The target is a DUF982 domain-containing protein from Sphingomonas.

Target sequence: MYHYLDRTTSSLDLGGRFIVWATRGWVQAVGRRHCPCNALIEGFTRWNAAEALQPFSMAMAILHCEAREPLYFRAPGHSRVSDDEALMLDLFEQAPRRPQAEMREMLGMIVPPESAPALQIAIETAAAAFEAIGLSPSAQQ

Starting binder: MKKDEYYYEIFKNPDLKKAVREFLKEFLKLFEKNPKASKEEIKKIFDKAFDRLMKIMEEEDKKK

Computed backbone of the complex, before any changes:
Amino acid sequence: MYHYLDRTTSSLDLGGRFIVWATRGWVQAVGRRHCPCNALIEGFTRWNAAEALQPFSMAMAILHCEAREPLYFRAPGHSRVSDDEALMLDLFEQAPRRPQAEMREMLGMIVPPESAPALQIAIETAAAAFEAIGLSPSAQQ
Amino acid sequence: MKKDEYYYEIFKNPDLKKAVREFLKEFLKLFEKNPKASKEEIKKIFDKAFDRLMKIMEEEDKKK
Repeated sequence: MYHYLDRTTSSLDLGGRFIVWATRGWVQAVGRRHCPCNALIEGFTRWNAAEALQPFSMAMAILHCEAREPLYFRAPGHSRVSDDEALMLDLFEQAPRRPQAEMREMLGMIVPPESAPALQIAIETAAAAFEAIGLSPSAQQ
Repeated sequence: MKKDEYYYEIFKNPDLKKAVREFLKEFLKLFEKNPKASKEEIKKIFDKAFDRLMKIMEEEDKKK
């Protein structure tokens, strides 16, 4: 998370730029009362990430409905990463390698404890799918 | 006060919120009954919830 704070989106690697794009697009679609999966499916397919769409969408839905505090994401195309976008980047970067108990505790600070197990599975499943196709973000650039 | 180009507002679609809460209850029920639930059992619950969420949002599209 700290490695992503106040970054420009253009300074992110491919996985980082994809995840910021996907997160912003999801939130924009829901806010405009459009289906976010319909809004994102072309991009996910183009980037060979179609298997990530379901777990990614479930993670976003849980965060939108269950987050303890409002999460703030920027409009598509904004040049800088927000704090909550940095959180998302960190979650997807670290999910394949962070111990499950540590991830669970961290997610329980974002959503109620009863929501954290499902959110964790969604994030870990999406992160594994992104990693399998070379879209896992890395702050090392 | 600084104008943001964008920030997340709390989404208040009651059908989406209800669907997410029902999924979370179903998930916890599975987890309590079977703490070692298989990935296939977990995937079934996620797939069902995802299909429901997609249906809700596709119906929102049709209202436009």

All structures and outcomes here were computed from predicted models of the interface, not measured.

The first step combined Phe46Met and Glu58Met in the binder's second helix. Phe46 lay against the target's Met58, Ala118, Ile121 and Ala122, and Glu58 against its Cys35. Predicted affinity fell. The methionine at binder position 58 still met Cys35, but Met46 reached only the target's Met58 and Ala122. A flexible chain may cover this hydrophobic patch less well than a broad ring.

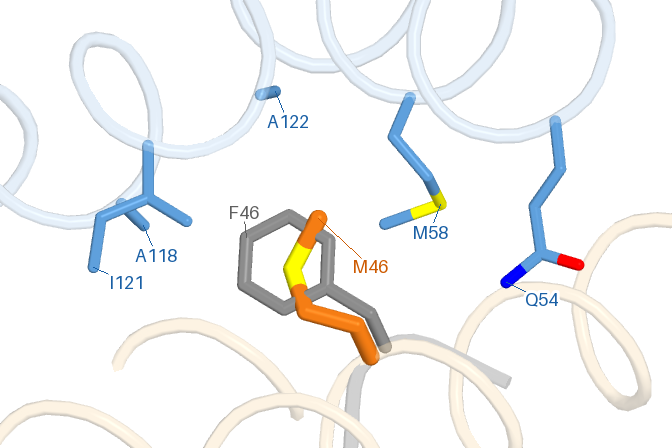
Phe46Met near target Met58, Ala118, Ile121 and Ala122, with the old side chain gray, the new one orange and target residues blue. The close-ups each come from a single predicted structure, whose polar contacts are dashed; the description keeps to bonds found in a majority of the models.

Step two, again on the starting design, paired Phe50Tyr with Glu58Asp. Phe50, also in the second helix, touched target Cys37, Gln54, Ser57 and Met58, while Glu58 touched Cys35. The calculation disfavored the pair. Tyr50 kept the same partners, whereas Asp58 traded Cys35 for a hydrogen bond to target Asn38. Contacts with target Arg33 and His34 also thinned, which may have contributed.

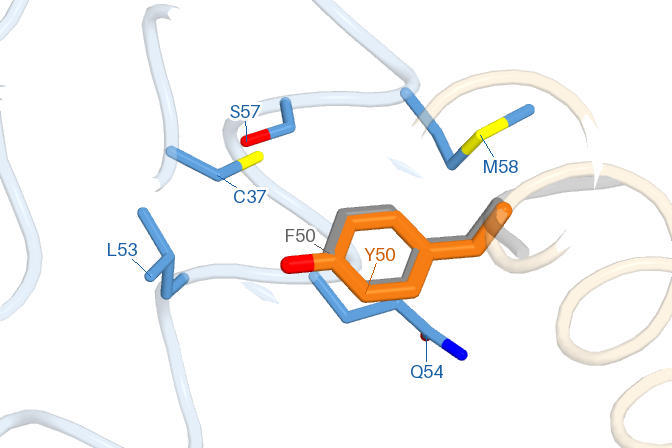
Phe50Tyr beside target Cys37, Gln54, Ser57 and Met58.

Next came Tyr8Pro and Phe46Leu. Tyr8, in the binder's N-terminal loop, rested on target Val27 and Pro70, and Phe46 on the hydrophobic patch. Predicted affinity was far lower. Pro8 met target Val27 and Gly31, the loop made new contacts elsewhere, and Leu46 held only target Met58. Proline's constrained backbone and the loss of two rings are both plausible causes.

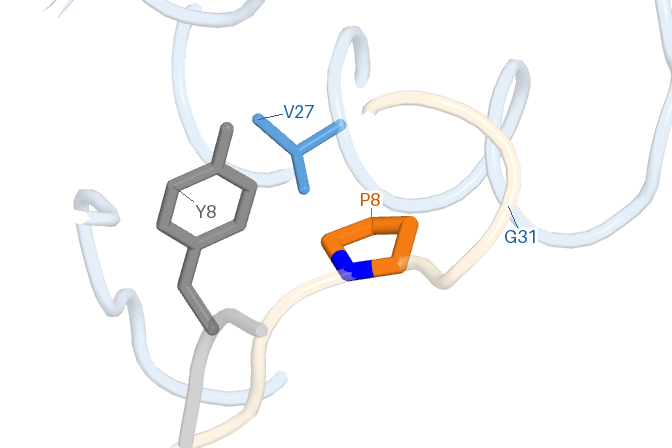
Tyr8Pro near target Val27 and Gly31, with the old binder laid onto the new pose.

Step four made Tyr6Gly and Asp61Glu. In the loop, Tyr6 touched target Ala75; late in the second helix, Asp61 hydrogen-bonded to target His34 and the Cys35 backbone. These edits were predicted to boost binding, and the variant became the running best. Gly6 only grazed the target, while Glu61 kept the backbone bond and lay against His34 without bonding to it. The contacts do not explain the gain.

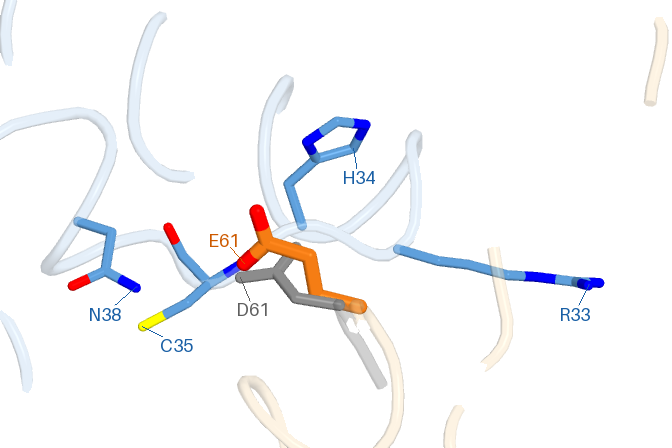
Asp61Glu beside target Arg33, His34, Cys35 and Asn38.

On that background, Phe46Ala and Glu58Lys replaced the ring on the hydrophobic patch and the acid beside target Cys35. Predicted affinity fell sharply, and the binder could not be placed reliably. Alanine probably left the patch uncovered, though the charge reversal may also have mattered.

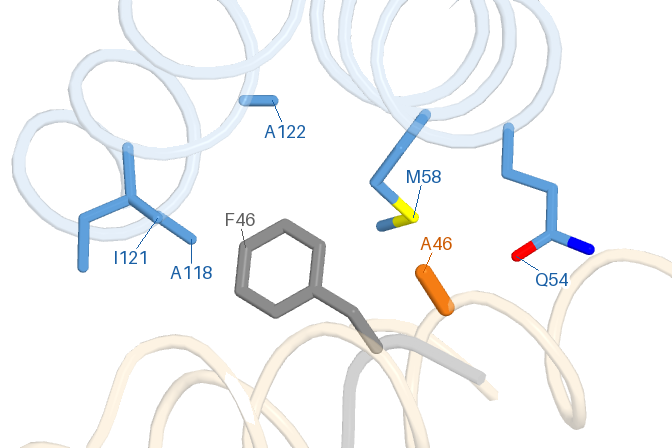
Phe46Ala with target Met58, Ala118, Ile121 and Ala122.

Step six tried Phe46Val and Phe50Leu, changing two binder rings that shared target Met58. The calculation strongly disfavored this, and no dependable binding pose emerged. Both replacements are hydrophobic, so the surface seems to need size or shape as well as nonpolar character.

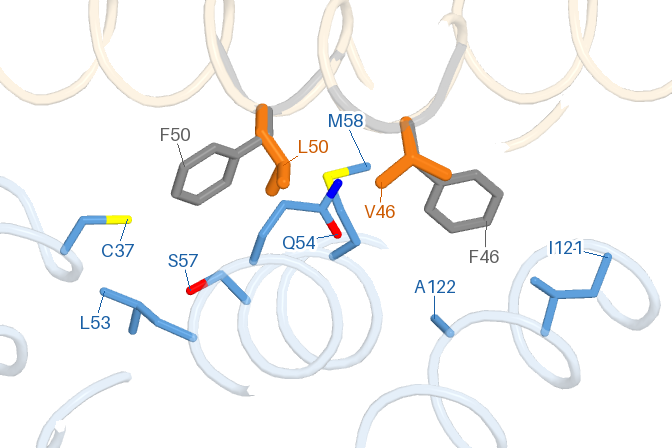
Phe50Leu and Phe46Val laid onto the earlier design's pose, near target Cys37, Gln54, Met58 and Ile121.

Leu24Ile and Lys64Asn followed. Leu24, in the first helix, touched target Glu66 and Ser115, and the C-terminal Lys64 touched target Arg33. Predicted affinity rose, and both edits joined the running best. Ile24 now met target Glu114 and Ser115, Asn64 stayed on Arg33, and binder Tyr7 picked up target Gln28. Isoleucine's branching may fit better, or removing a positive charge beside an arginine may have helped.

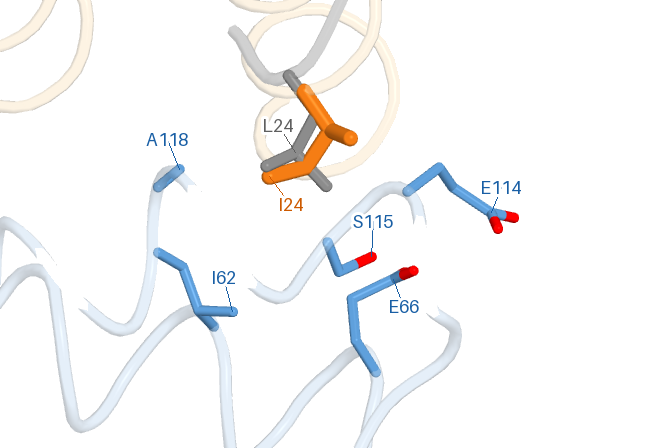
Leu24Ile among target Glu66, Glu114 and Ser115.

Step eight combined Tyr7Gly with Phe50Tyr. Tyr7 lay on target Val27 and Gln28, and Phe50 on Cys37, Gln54, Ser57 and Met58. The pair was predicted to be neutral and was not kept. Gly7 merely brushed target Tyr72, while Tyr50 retained all of phenylalanine's partners. Unless the effects cancelled, tyrosine is tolerated at binder position 50, which casts suspicion on Glu58Asp in step two.

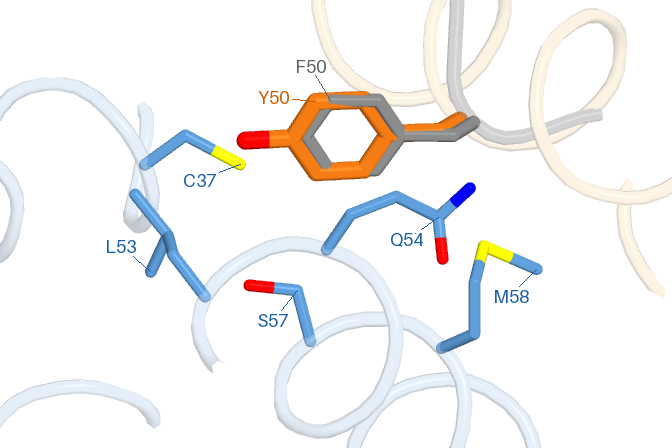
Phe50Tyr with target Cys37, Leu53, Gln54, Ser57 and Met58.

Met1Ser and Leu28Asn then altered the binder's N-terminus, which had no stable target contact, and a first-helix leucine resting on target Glu114. Predicted affinity was about the same, so the running best stood. Asn28 hydrogen-bonded to the Glu114 backbone, while binder Ile24 lost touch with that residue. The polar bond may have roughly repaid the lost packing.

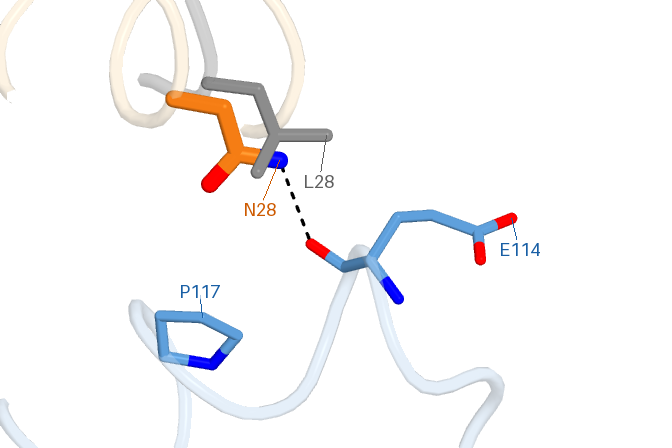
Leu28Asn beside target Glu114 and Pro117.

Step ten introduced Val20Tyr and Glu60Gln. Val20, in the first helix, sat against target Ala61, Ile62 and Cys65; Glu60, in the second, formed a salt bridge with target Arg33. The edits were predicted to be highly deleterious, and the model settled on no convincing complex. Tyrosine may be too large for valine's space, and neutral glutamine cannot form the salt bridge.

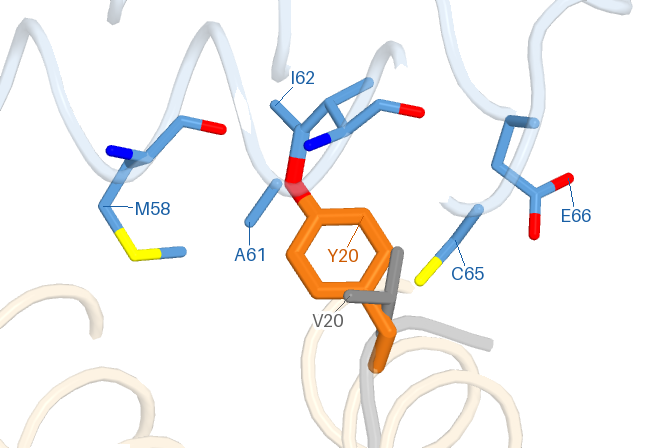
Val20Tyr near target Ala61, Ile62 and Cys65.

Asp4Ser and Phe23Tyr came next. Asp4 in the loop skimmed target Tyr72, and Phe23 in the first helix contacted target Met58 and Ala118. Predicted affinity was lower. Ser4 had no lasting contact, and Tyr23 added target Ile62, but binder Phe46 lost target Ile121 and binder Ala49 lost target Met58. The added hydroxyl may have disturbed the shared hydrophobic packing.

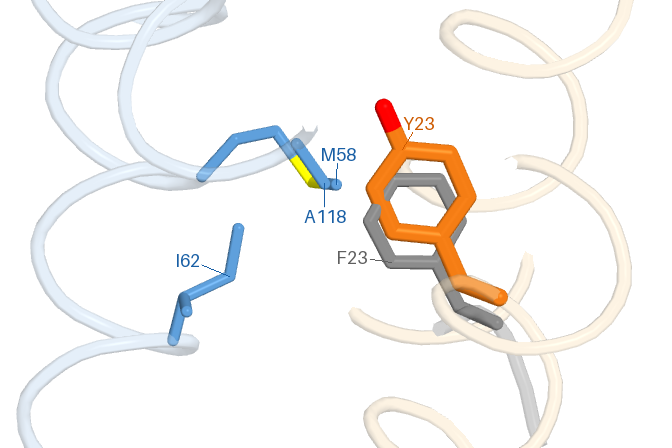
Phe23Tyr with target Met58, Ile62 and Ala118.

Step twelve paired Phe50Thr with Glu58Asp, at the ring spanning target Cys37, Gln54, Ser57 and Met58 and the glutamate on Cys35. This was predicted to diminish binding. Thr50 reached only Gln54, and Asp58 again bonded to target Asn38. Threonine is probably too small to cover that surface, although Glu58Asp could share the cost.

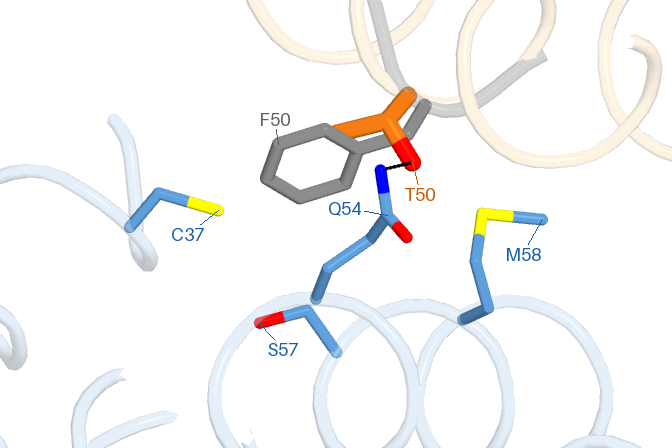
Phe50Thr near target Cys37, Gln54, Ser57 and Met58.

Met1Ile and Glu61Asp changed the free N-terminus and the glutamate that met target His34 and the Cys35 backbone. Predicted affinity fell. Ile1 found no steady partner. Asp61 regained its hydrogen bond to His34, yet other contacts lapsed, including binder Glu60's packing against target Arg33. Together with step four, this suggests that glutamate's longer reach seats the helix better, though neither step changed it alone.

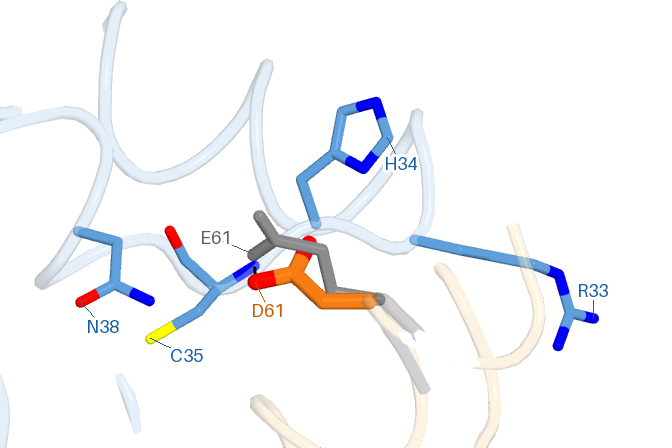
Glu61Asp beside target Arg33, His34, Cys35 and Asn38.

Step fourteen applied Tyr8Pro and Phe46Leu to the running best, where Tyr8 touched target Pro70, Leu71 and Phe73 and Phe46 still covered the hydrophobic patch. The calculation heavily disfavored them. Pro8 moved to target Val30 and Gly31. Leu46 made a backbone hydrogen bond to target Gln54 but packed only against Met58. As in step three, new contacts apparently could not replace what the rings had provided.

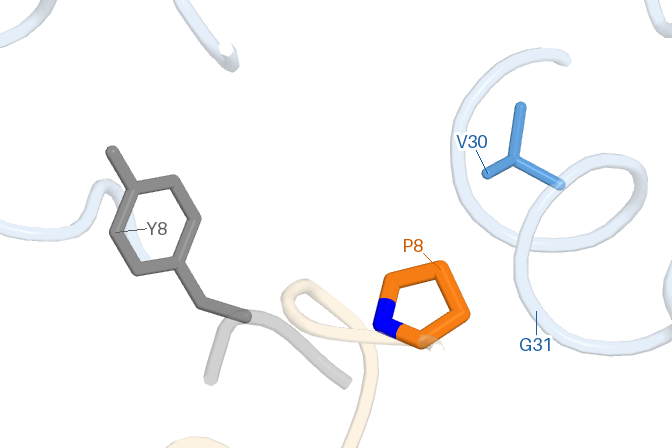
Tyr8Pro near target Val30 and Gly31, with the old binder laid onto the new pose.

Glu9Ala and Leu16Tyr replaced a loop residue touching target Pro70 and a first-helix residue touching target Cys65. Predicted affinity hardly moved, and neither edit was carried forward. Ala9 had no regular contact, while Tyr16 reached target Ala61 as well as Cys65. Losses nearby, including binder Lys17's packing with Cys65, may have offset that addition.

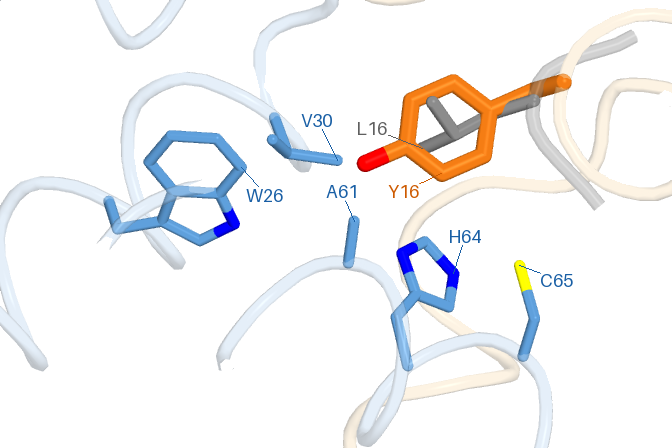
Leu16Tyr near target Ala61, His64 and Cys65.

Step sixteen made Phe23Lys and Asn64Thr. Phe23 lay on target Met58 and Ala118, and Asn64 on target Arg33. Predicted affinity was much lower, with no trustworthy pose from which to read contacts. Placing a charge in the hydrophobic cluster seems the likelier cause, but the edits were not tested separately.

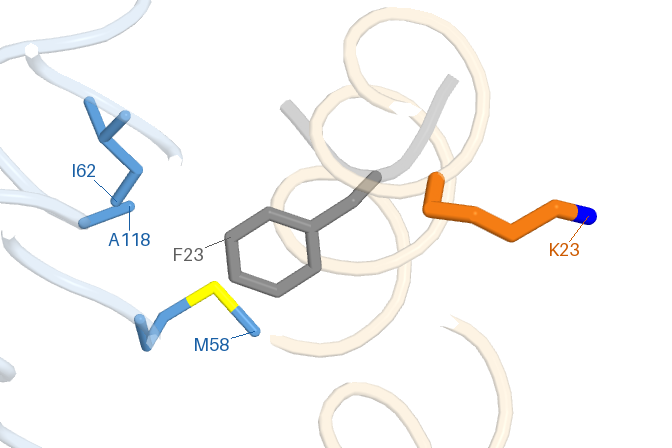
Phe23Lys with target Met58, Ile62 and Ala118.

The best design overall was the one from step seven, carrying Tyr6Gly, Leu24Ile, Asp61Glu and Lys64Asn. Its predicted affinity was far higher than the starting binder's, and its interface was modelled with confidence.

Final binder: MKKDEGYYEIFKNPDLKKAVREFIKEFLKLFEKNPKASKEEIKKIFDKAFDRLMKIMEEEEKKN

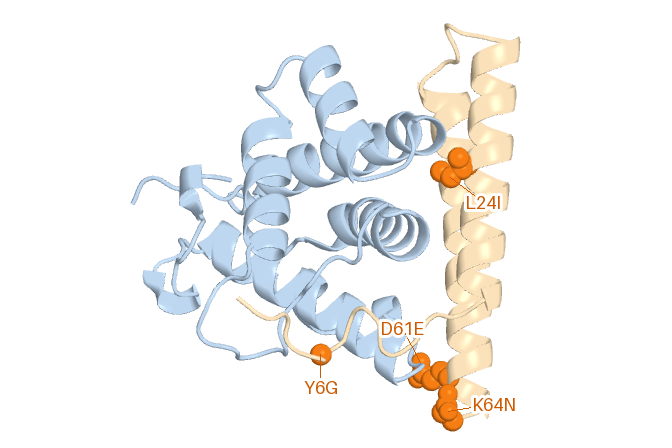
The whole final complex, with the target pale blue, the binder pale orange and side chains that differ from the start as orange spheres.

For this target, the predictions favor a binder with an aromatic core: Phe23, Phe46 and Phe50 around target Met58, with Phe27 alongside on target Pro117, Ala118 and Ile121. They also favor keeping a compact Val20 against target Ala61, Ile62 and Cys65. At the edges, the preferred binder has Lys17 and Arg21 paired with target Glu66, and glutamates at 58, 60 and 61 along the target's Arg33 to Cys35 loop. Gly6 with Glu61, and Ile24 with Asn64, were favored as pairs, while binder positions 1, 7, 9, 16 and 28 appeared to tolerate change, as did position 50 when given tyrosine.

Every step changed two residues, so lessons about single positions remain inferences. With that caution, the predictions argue against smaller side chains at binder positions 46 and 50, a hydroxyl or positive charge at 23, bulk at 20, proline at 8, and shortening the glutamates at 58 or 61, even when that buys a hydrogen bond.